The target is a RelE/ParE family toxin from a type II toxin-antitoxin system of the Parcubacteria group.

Target sequence: MDKIKKFLRKRTQKEKEILLGILGLLEKREFFGLQIKKLRGTSYYRVRHGRFRIIFWYNKNNDFEVEKIEYRKESTYKDL

The binder is an antibody Fv, numbered sequentially along each chain.

Starting design: VH: QVQLLESGAVLARPGTSVKISCKASGFTDKEYVHHWVKQRPGQGLEWIGGNLPVEDRTMYDPKFQGRVTITADTSTSTVFMELSSLRSEDTAVYYCARLAENNYLYWGQGTLVTVSS VL: DIQMTQSPSSLSASVGDRVTITCKASQDISLLLSWYQQKPEKAPKSLIYYAYLLHDGVPSRFSGSGSGTDYTLTISSLQPEDFATYYCLQFYKTPLTFGGGTKVEIK

The two are predicted to dock like this:
């Protein structure tokens, strides 16, 4: 959560609003409007939005947890 | 050159079923969300439902629940929609759509289903 | 369910006119809205995603704006090829819902 707040502080207001909206959807498991994948061989999921990537999972209580949010210029999810 | 290719037009009688296919080609990723959209002649677009491969989950708009079945065959990159107990108001064009990067929807060409007595 | 109220349902305008189309959501949808163009007997075509971001290849005369519940699509200078029906779509919550459409006719 702290590193998510730090990441969001560096975003424009519109970027922040979109990312917070997406995080809200992930918490509610509303995936049908999202570019979502499960990372093979892990319990992690990935959502893409432009060059932003959100890596996340659901714990034993089914609570939404963000592993990281990153901005990648040339990278793909293969680097994870 | 990505493409969604739907099966051909159908003439059907009331009370029968129809199954429409939608084959994806040219996509680099096979696990995107697929949607089905209905459009009656001269009317607007209406979401029927979608298939979410990442969780093997299918969702339907409640007004279609019970008559529509959406399935997927990932080995052939094909999604299907079956509509049962056809009636005259089911006469429409049925689009498949695939959600891609930045919420861009790629659309099939549409399948006309005509239900006549 | 989220209702999308799109207005006007139709309009007539001249080439060069500024055209504004609105969609109002029954609740806050946090910019999770797309705009589509559909020409007769063709599939819809993506114009704008996340309320204001143009897809590649979309002419710059198209723009999107709004937040919360109120969203607009603007065509700054209408061209003959812009004769079409326009739809918004919210993807904030299932069932996904379209606006009713706006038919743009050229005088």
């Amino acid at each position: 959560m702290d590193k998510i707040k730090k990441f969001l502080r560096k975003r424009t207001q519109k970027e922040k609003e979109i990312l917070l909206g997406i995080l809200g959807l992930l918490e509610k498991r509303e995936f049908f409007g999202l570019q979502i994948k499960k990372l093979r061989g892990t319990s992690y999921y990935r959502v893409r939005h432009g060059r932003f990537r959100i890596i996340f999972w659901y714990n034993k209580n089914n609570d939404f947890e963000v592993e990281k949010i990153e901005y990648r210029k040339e990278s793909t999810y293969k680097d994870l | 050159q990505v493409q969604l290719l739907e099966s051909g037009a159908v003439l059907a009688r009331p009370g029968t079923s129809v199954k429409i296919s939608c084959k994806a080609s040219g996509f680099t990723d096979k696990e995107y969300v697929h949607h089905w959209v209905k459009q009656r002649p001269g009317q607007g677009l209406e979401w029927i439902g979608g298939n979410l491969p990442v969780e093997d989950r299918t969702m339907y708009d409640p007004k279609f629940q019970g008559r529509v079945t959406i399935t997927a065959d990932t080995s052939t990159s094909t999604v299907f929609m079956e509509l049962s107990s056809l009636r005259s108001e089911d006469t429409a064009v049925y689009y498949c759509a695939r959600l891609a990067e930045n919420n861009y929807l790629y659309w099939g060409q549409g399948t006309l289903v005509t239900v006549s007595s | 369910d989220i209702q999308m109220t799109q207005s006007p349902s139709s309009l007539s305008a001249s080439v060069g006119d500024r055209v504004t189309i609105t969609c109002k959501a029954s609740q806050d949808i946090s910019l999770l809205l797309s705009w589509y163009q559909q020409k007769p007997e063709k599939a819809p075509k993506s114009l704008i995603y996340y309320a204001y971001l143009l897809h590649d290849g979309v002419p710059s005369r198209f723009s999107g704006s709004g937040s919360g519940t109120d969203y607009t699509l603007t065509i700054s200078s209408l061209q003959p090829e812009d004769f079409a029906t326009y739809y918004c779509l919210q993807f904030y919550k299932t069932p996904l819902t379209f606006g009713g459409g706006t038919k743009v006719e050229i005088k």

The site on the target spans a helical face from K14 to K28, a loop from R29 to K37, and a stretch from Y45 to G50 that is mostly strand. All structures and binding outcomes here are computational estimates, and none has been measured.

## Candidate 1: heavy-chain V54R and A100H

Heavy-chain V54, in CDR-H2, rests against target I36, K37, K38 and Y45, while A100 grazes target Q35. Would this pair improve on the starting design?

Prediction: No, a setback. Heavy-chain R54 finds no stable partner, and H100 still only grazes. Arginine may suit this lysine-lined patch poorly, though neither edit is tested alone.

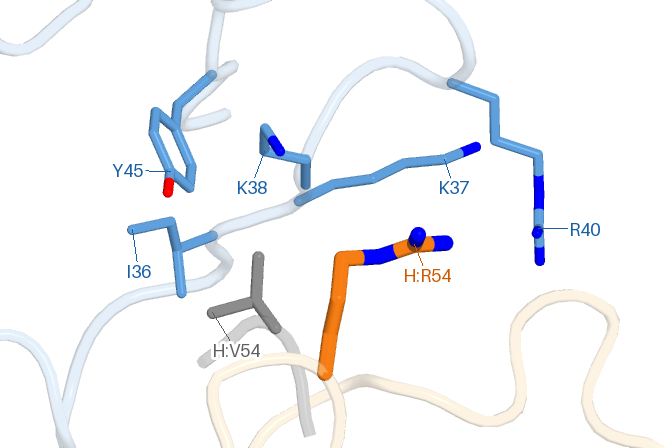
Heavy-chain V54R near target I36, K37, K38 and Y45, with the old side chain gray, the new one orange and the target blue. Only one of the repeated predictions is pictured each time, with dashes for its possible hydrogen bonds; the discussion ignores those that don't recur across predictions.

## Candidate 2: light-chain F91L

Light-chain F91, in CDR-L3, lies against target G33. Is binding lost with leucine?

Prediction: No, it's gained, and this becomes the running best. Light-chain L91 keeps the contact, while light-chain L32 and Y49 reach target I18 and G50, although heavy-chain H35 loses target F32. A smaller side chain may let the light chain settle closer.

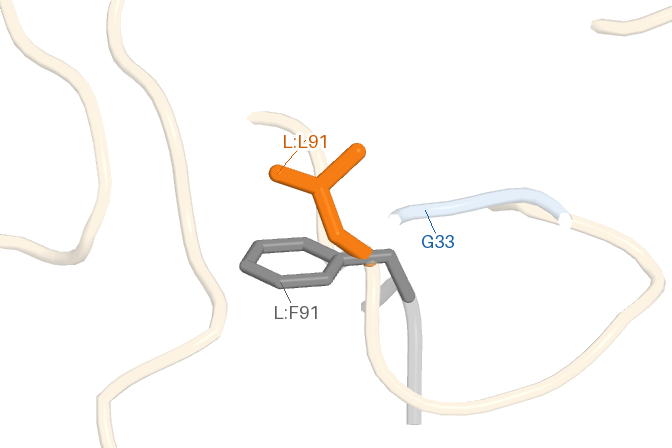
Light-chain F91L beside target G33.

## Candidate 3: heavy-chain E31I and E101W

Heavy-chain E31 touches target K37, and E101, in CDR-H3, forms a salt bridge with target R48. Should this be considered a gain-of-binding variant?

Prediction: No, it loses binding heavily. Heavy-chain I31 disengages, and W101 meets target Q35 and R48 without a salt bridge. Removing acids from beside a basic surface is the likely cost.

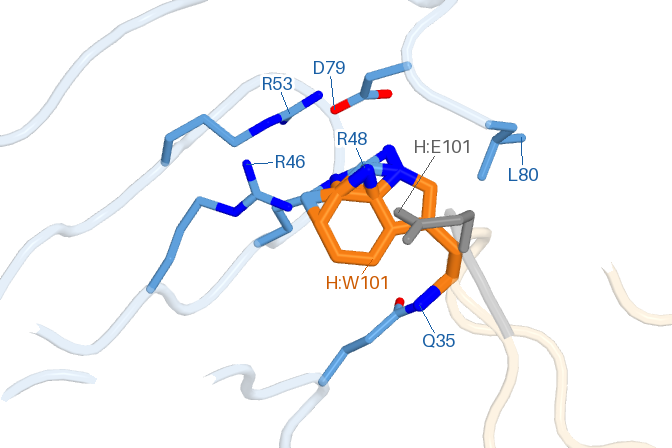
Heavy-chain E101W near target Q35, R46 and R48.

## Candidate 4: heavy-chain V33T

Heavy-chain V33, in CDR-H1, sits against target F32. Would swapping in threonine improve the running best?

Prediction: No, a setback. Heavy-chain T33 keeps the contact and hydrogen-bonds to the F32 backbone, but heavy-chain A100 loses a backbone bond to target Q35. The new bond may not repay burying a hydroxyl beside an aromatic ring.

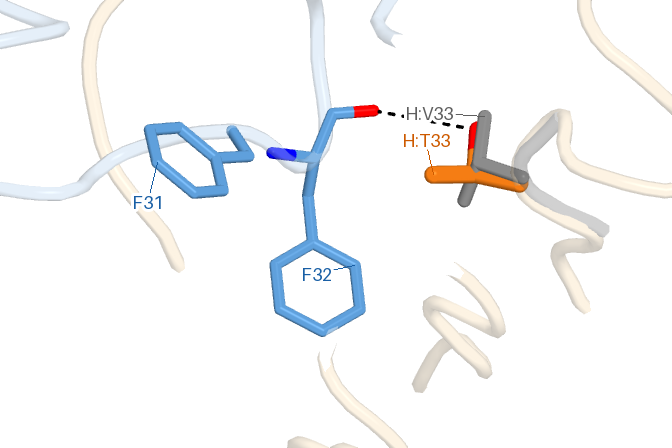
Heavy-chain V33T beside target F31 and F32.

## Candidate 5: heavy-chain Y32R and light-chain L31Y

Heavy-chain Y32 contacts target Q35, I36 and K37 and hydrogen-bonds to R46. Light-chain L31 touches target K14, E17 and I18. Is binding lost with these edits?

Prediction: Yes, binding declines. Heavy-chain R32 retains only Q35 and brings positive charge near target R46, while light-chain Y31 gives up E17. Either loss of contact could contribute, as could repulsion.

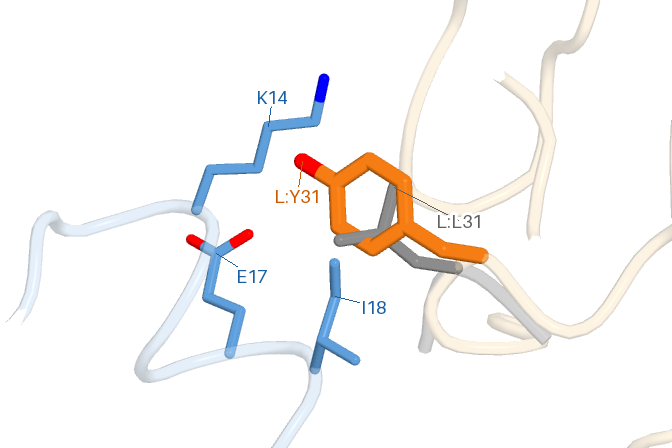
Light-chain L31Y near target K14, E17 and I18.

## Candidate 6: heavy-chain M59V and light-chain Y49T

Heavy-chain M59 touches target F32, and light-chain Y49, a framework residue, touches target G50. Does this count as a gain-of-binding variant?

Prediction: No, binding is neutral, so neither edit is kept. Heavy-chain V59 still reaches F32, while light-chain T49 loses its contact, which appears dispensable.

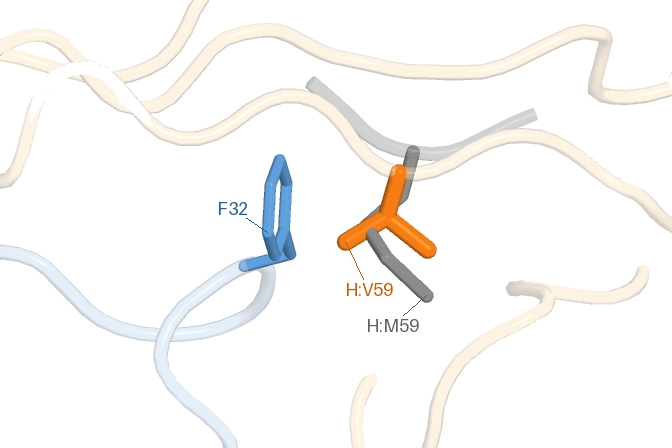
Heavy-chain M59V beside target F32.

## Candidate 7: heavy-chain N103T

Heavy-chain N103, in CDR-H3, only brushes target Q35, R48, H49 and G50. Would threonine here improve our hit?

Prediction: No, it's a lateral change and is not kept. Heavy-chain T103 bonds to Q35 through its backbone, so the side chain itself probably adds little.

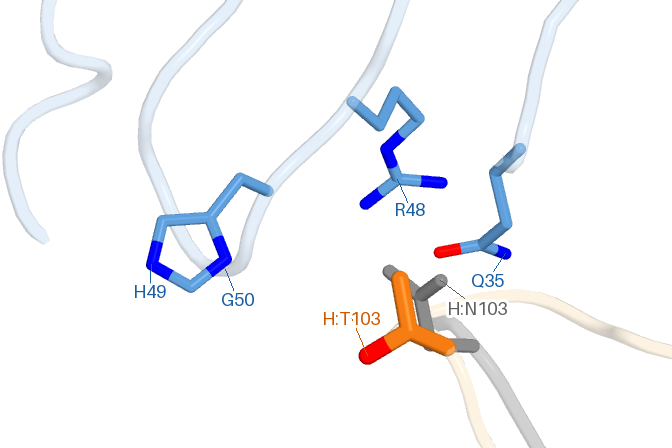
Heavy-chain N103T near target Q35, R48, H49 and G50.

## Candidate 8: heavy-chain Y32H and N103K

Heavy-chain Y32 spans target Q35 to K37 and bonds to R46, while N103 sits loosely by target Q35 and R48 to G50. Is binding lost with this pair?

Prediction: Yes, binding declines. Heavy-chain K103 adds packing and hydrogen bonds around Q35, R48 and H49, but H32 keeps only Q35. Losing tyrosine's reach may outweigh those gains, or lysine may be unwelcome near arginine.

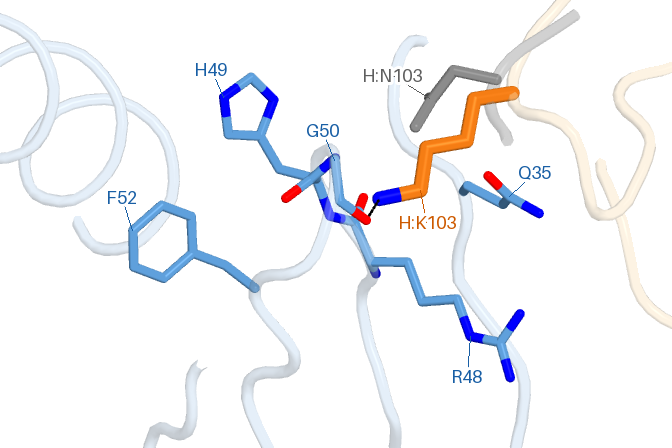
Heavy-chain N103K near target Q35, R48 and H49.

## Candidate 9: heavy-chain V54F

Heavy-chain V54 nestles against target I36, K37, K38 and Y45. Should the phenylalanine version be considered a gain-of-binding variant?

Prediction: No, binding is neutral, and valine stays. Heavy-chain F54 keeps those contacts and adds target F31. The patch seems to accept a larger nonpolar group without rewarding it.

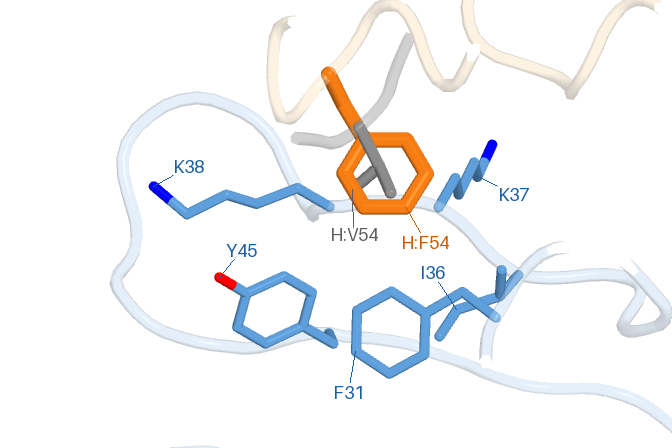
Heavy-chain V54F among target F31, I36, K37, K38 and Y45.

## Candidate 10: light-chain Y52I and T94I

Light-chain Y52, in CDR-L2, touches target K14, and T94, in CDR-L3, touches target F32. Would swapping the running best for this variant help?

Prediction: No, a large setback. Light-chain I94 keeps F32, but I52 disengages, and light-chain L31 and L32 lose target E17 and I18, respectively. The hold on the helix seems to loosen. Isoleucine also lacks the threonine hydroxyl that bonds to target E30 in some models.

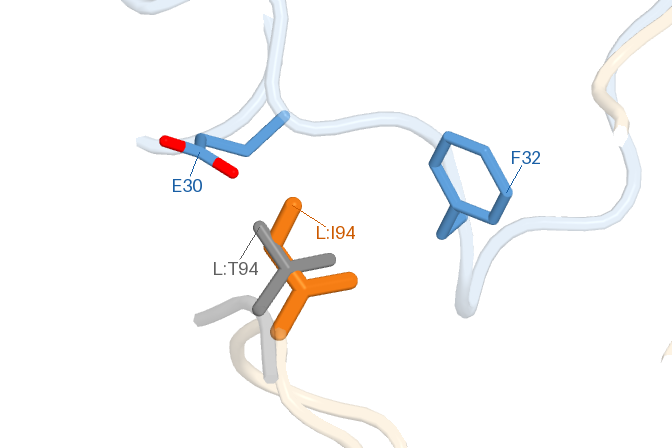
Light-chain T94I near target E30 and F32.

## Candidate 11: heavy-chain E31D and light-chain Y50R

Heavy-chain E31 contacts target K37, while light-chain Y50, in CDR-L2, leans on target I18 and H49. Is binding lost with these edits?

Prediction: No, it's gained, and both enter the running best. Heavy-chain D31 preserves the charge and contact. Light-chain R50 keeps its neighbors and hydrogen-bonds to H49's backbone and side chain. Those bonds plausibly help, though the pairing leaves the credit uncertain.

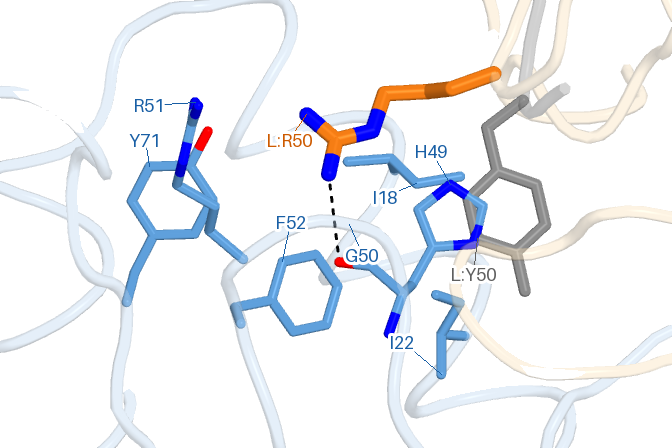
Light-chain Y50R near target I18, I22 and H49.

## Candidate 12: heavy-chain L52Q and light-chain Y52L

Heavy-chain L52, in CDR-H2, lies against target F31 and F32, and light-chain Y52 touches target K14. Is this a gain-of-binding variant?

Prediction: Yes, it gains binding and becomes the running best. Both new side chains keep the same partners, so their own contacts do not explain the gain. Heavy-chain D31 and V33 now bond to target Q35 through their backbones, while heavy-chain D31 and V54 leave target K37, suggesting a favorable shift in seating.

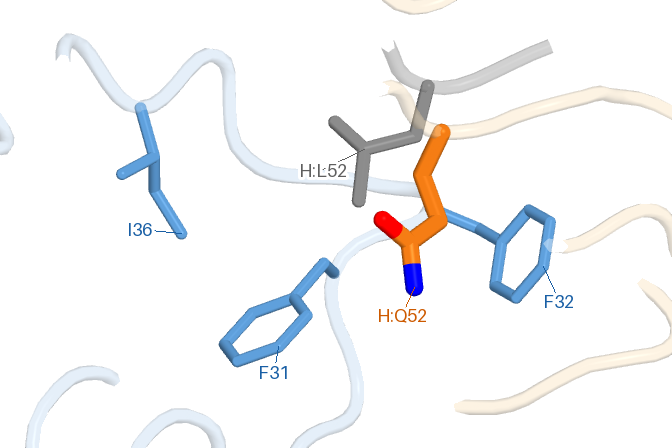
Heavy-chain L52Q beside target F31, F32 and I36.

## Candidate 13: heavy-chain N102T

Heavy-chain N102, in CDR-H3, has no consistent partner in the running best. Would threonine improve our hit?

Prediction: No, it's a lateral change, and asparagine stays. Heavy-chain T102 merely skims target R48, probably too lightly to matter.

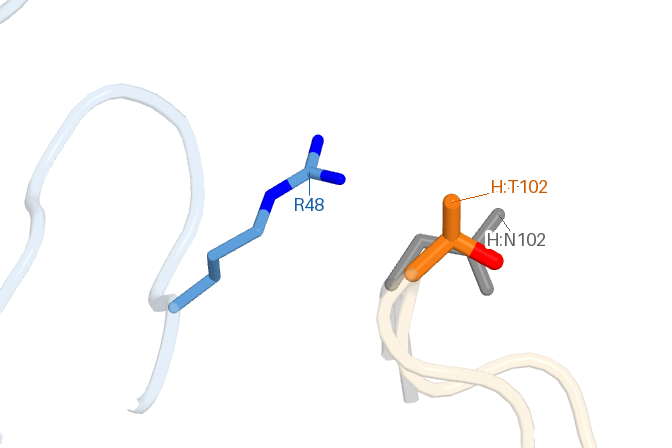
Heavy-chain N102T near target R48.

## Candidate 14: heavy-chain E55F and light-chain R50Y

Heavy-chain E55 touches target F31. Light-chain R50 contacts target I18 and now hydrogen-bonds to H49 and the R48 backbone. Is binding lost with this pair?

Prediction: Yes, binding declines. Heavy-chain F55 spreads onto target I36, Y45 and Y58, and light-chain Y50 adds target I22, but the arginine's hydrogen bonds vanish. Extra nonpolar contact apparently cannot offset losing those bonds, the acid, or both.

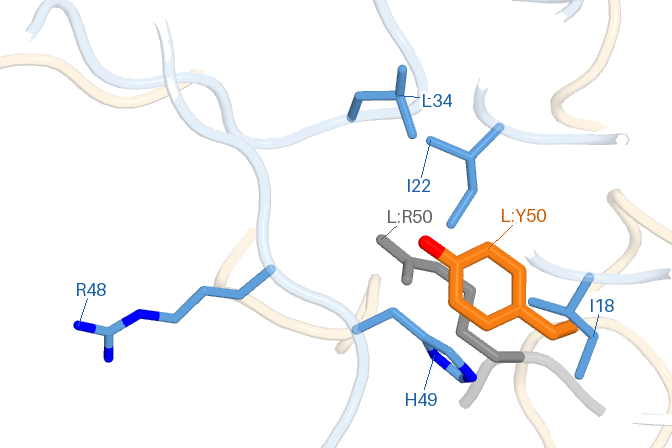
Light-chain R50Y near target I18, I22, R48 and H49.

## Candidate 15: light-chain L32F and R50Y

Light-chain L32, in CDR-L1, touches target I18 and L25, while R50 contacts target I18 and bonds to R48 and H49. Should this be considered a gain-of-binding variant?

Prediction: No, it loses binding heavily. Light-chain F32 trades I18 for target G21, I22, L34 and H49, and light-chain Y50 again lacks the hydrogen bonds. Two aromatic rings may crowd the helix, compounding that loss.

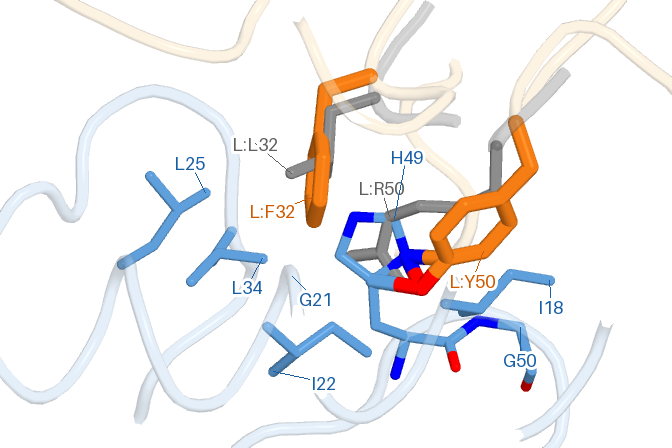
Light-chain L32F and R50Y near target I18, G21, I22, L25 and H49.

## The overall best

Candidate 12 is the overall best, carrying heavy-chain E31D and L52Q with light-chain Y50R, Y52L and F91L. It is predicted to bind far better than the start, with a confidently modelled interface.

Final design: VH: QVQLLESGAVLARPGTSVKISCKASGFTDKDYVHHWVKQRPGQGLEWIGGNQPVEDRTMYDPKFQGRVTITADTSTSTVFMELSSLRSEDTAVYYCARLAENNYLYWGQGTLVTVSS VL: DIQMTQSPSSLSASVGDRVTITCKASQDISLLLSWYQQKPEKAPKSLIYRALLLHDGVPSRFSGSGSGTDYTLTISSLQPEDFATYYCLQLYKTPLTFGGGTKVEIK

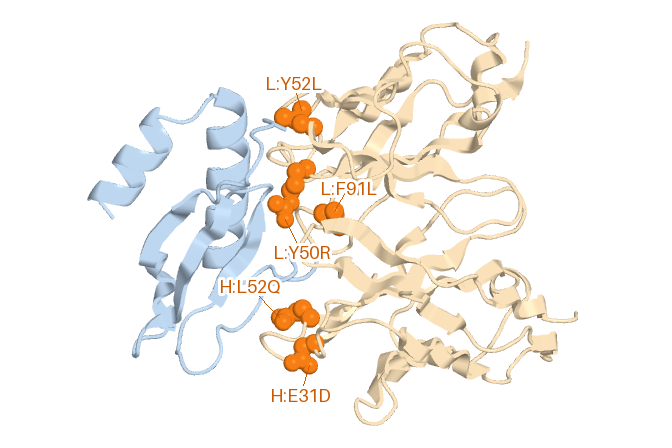
The whole final complex, with the target pale blue, the binder pale orange and side chains that differ from the start as orange spheres.

## What this target wants

Around the target's F31 to Q35 loop, the predictions favor valine over threonine at heavy-chain 33 and leucine over phenylalanine at light-chain 91. Heavy-chain H35, Q52 and M59 and light-chain T94 also surround target F32, and a nonpolar residue suits heavy-chain 54.

Near target K37, R46 and R48, they favor acids: heavy-chain D29 and E101 form salt bridges, and position 31 stays acidic. Along the helix, they favor leucines at light-chain 31, 32 and 52, with light-chain R50 donating hydrogen bonds to target R48 and H49. Many of these preferences come from paired edits and remain tentative.

The predictions argue against removing those acids, placing arginine at heavy-chain 32 or 54, replacing heavy-chain Y32 with histidine, or combining isoleucines at light-chain 52 and 94. Added aromatic bulk brings more contacts in several candidates, but never better predicted binding.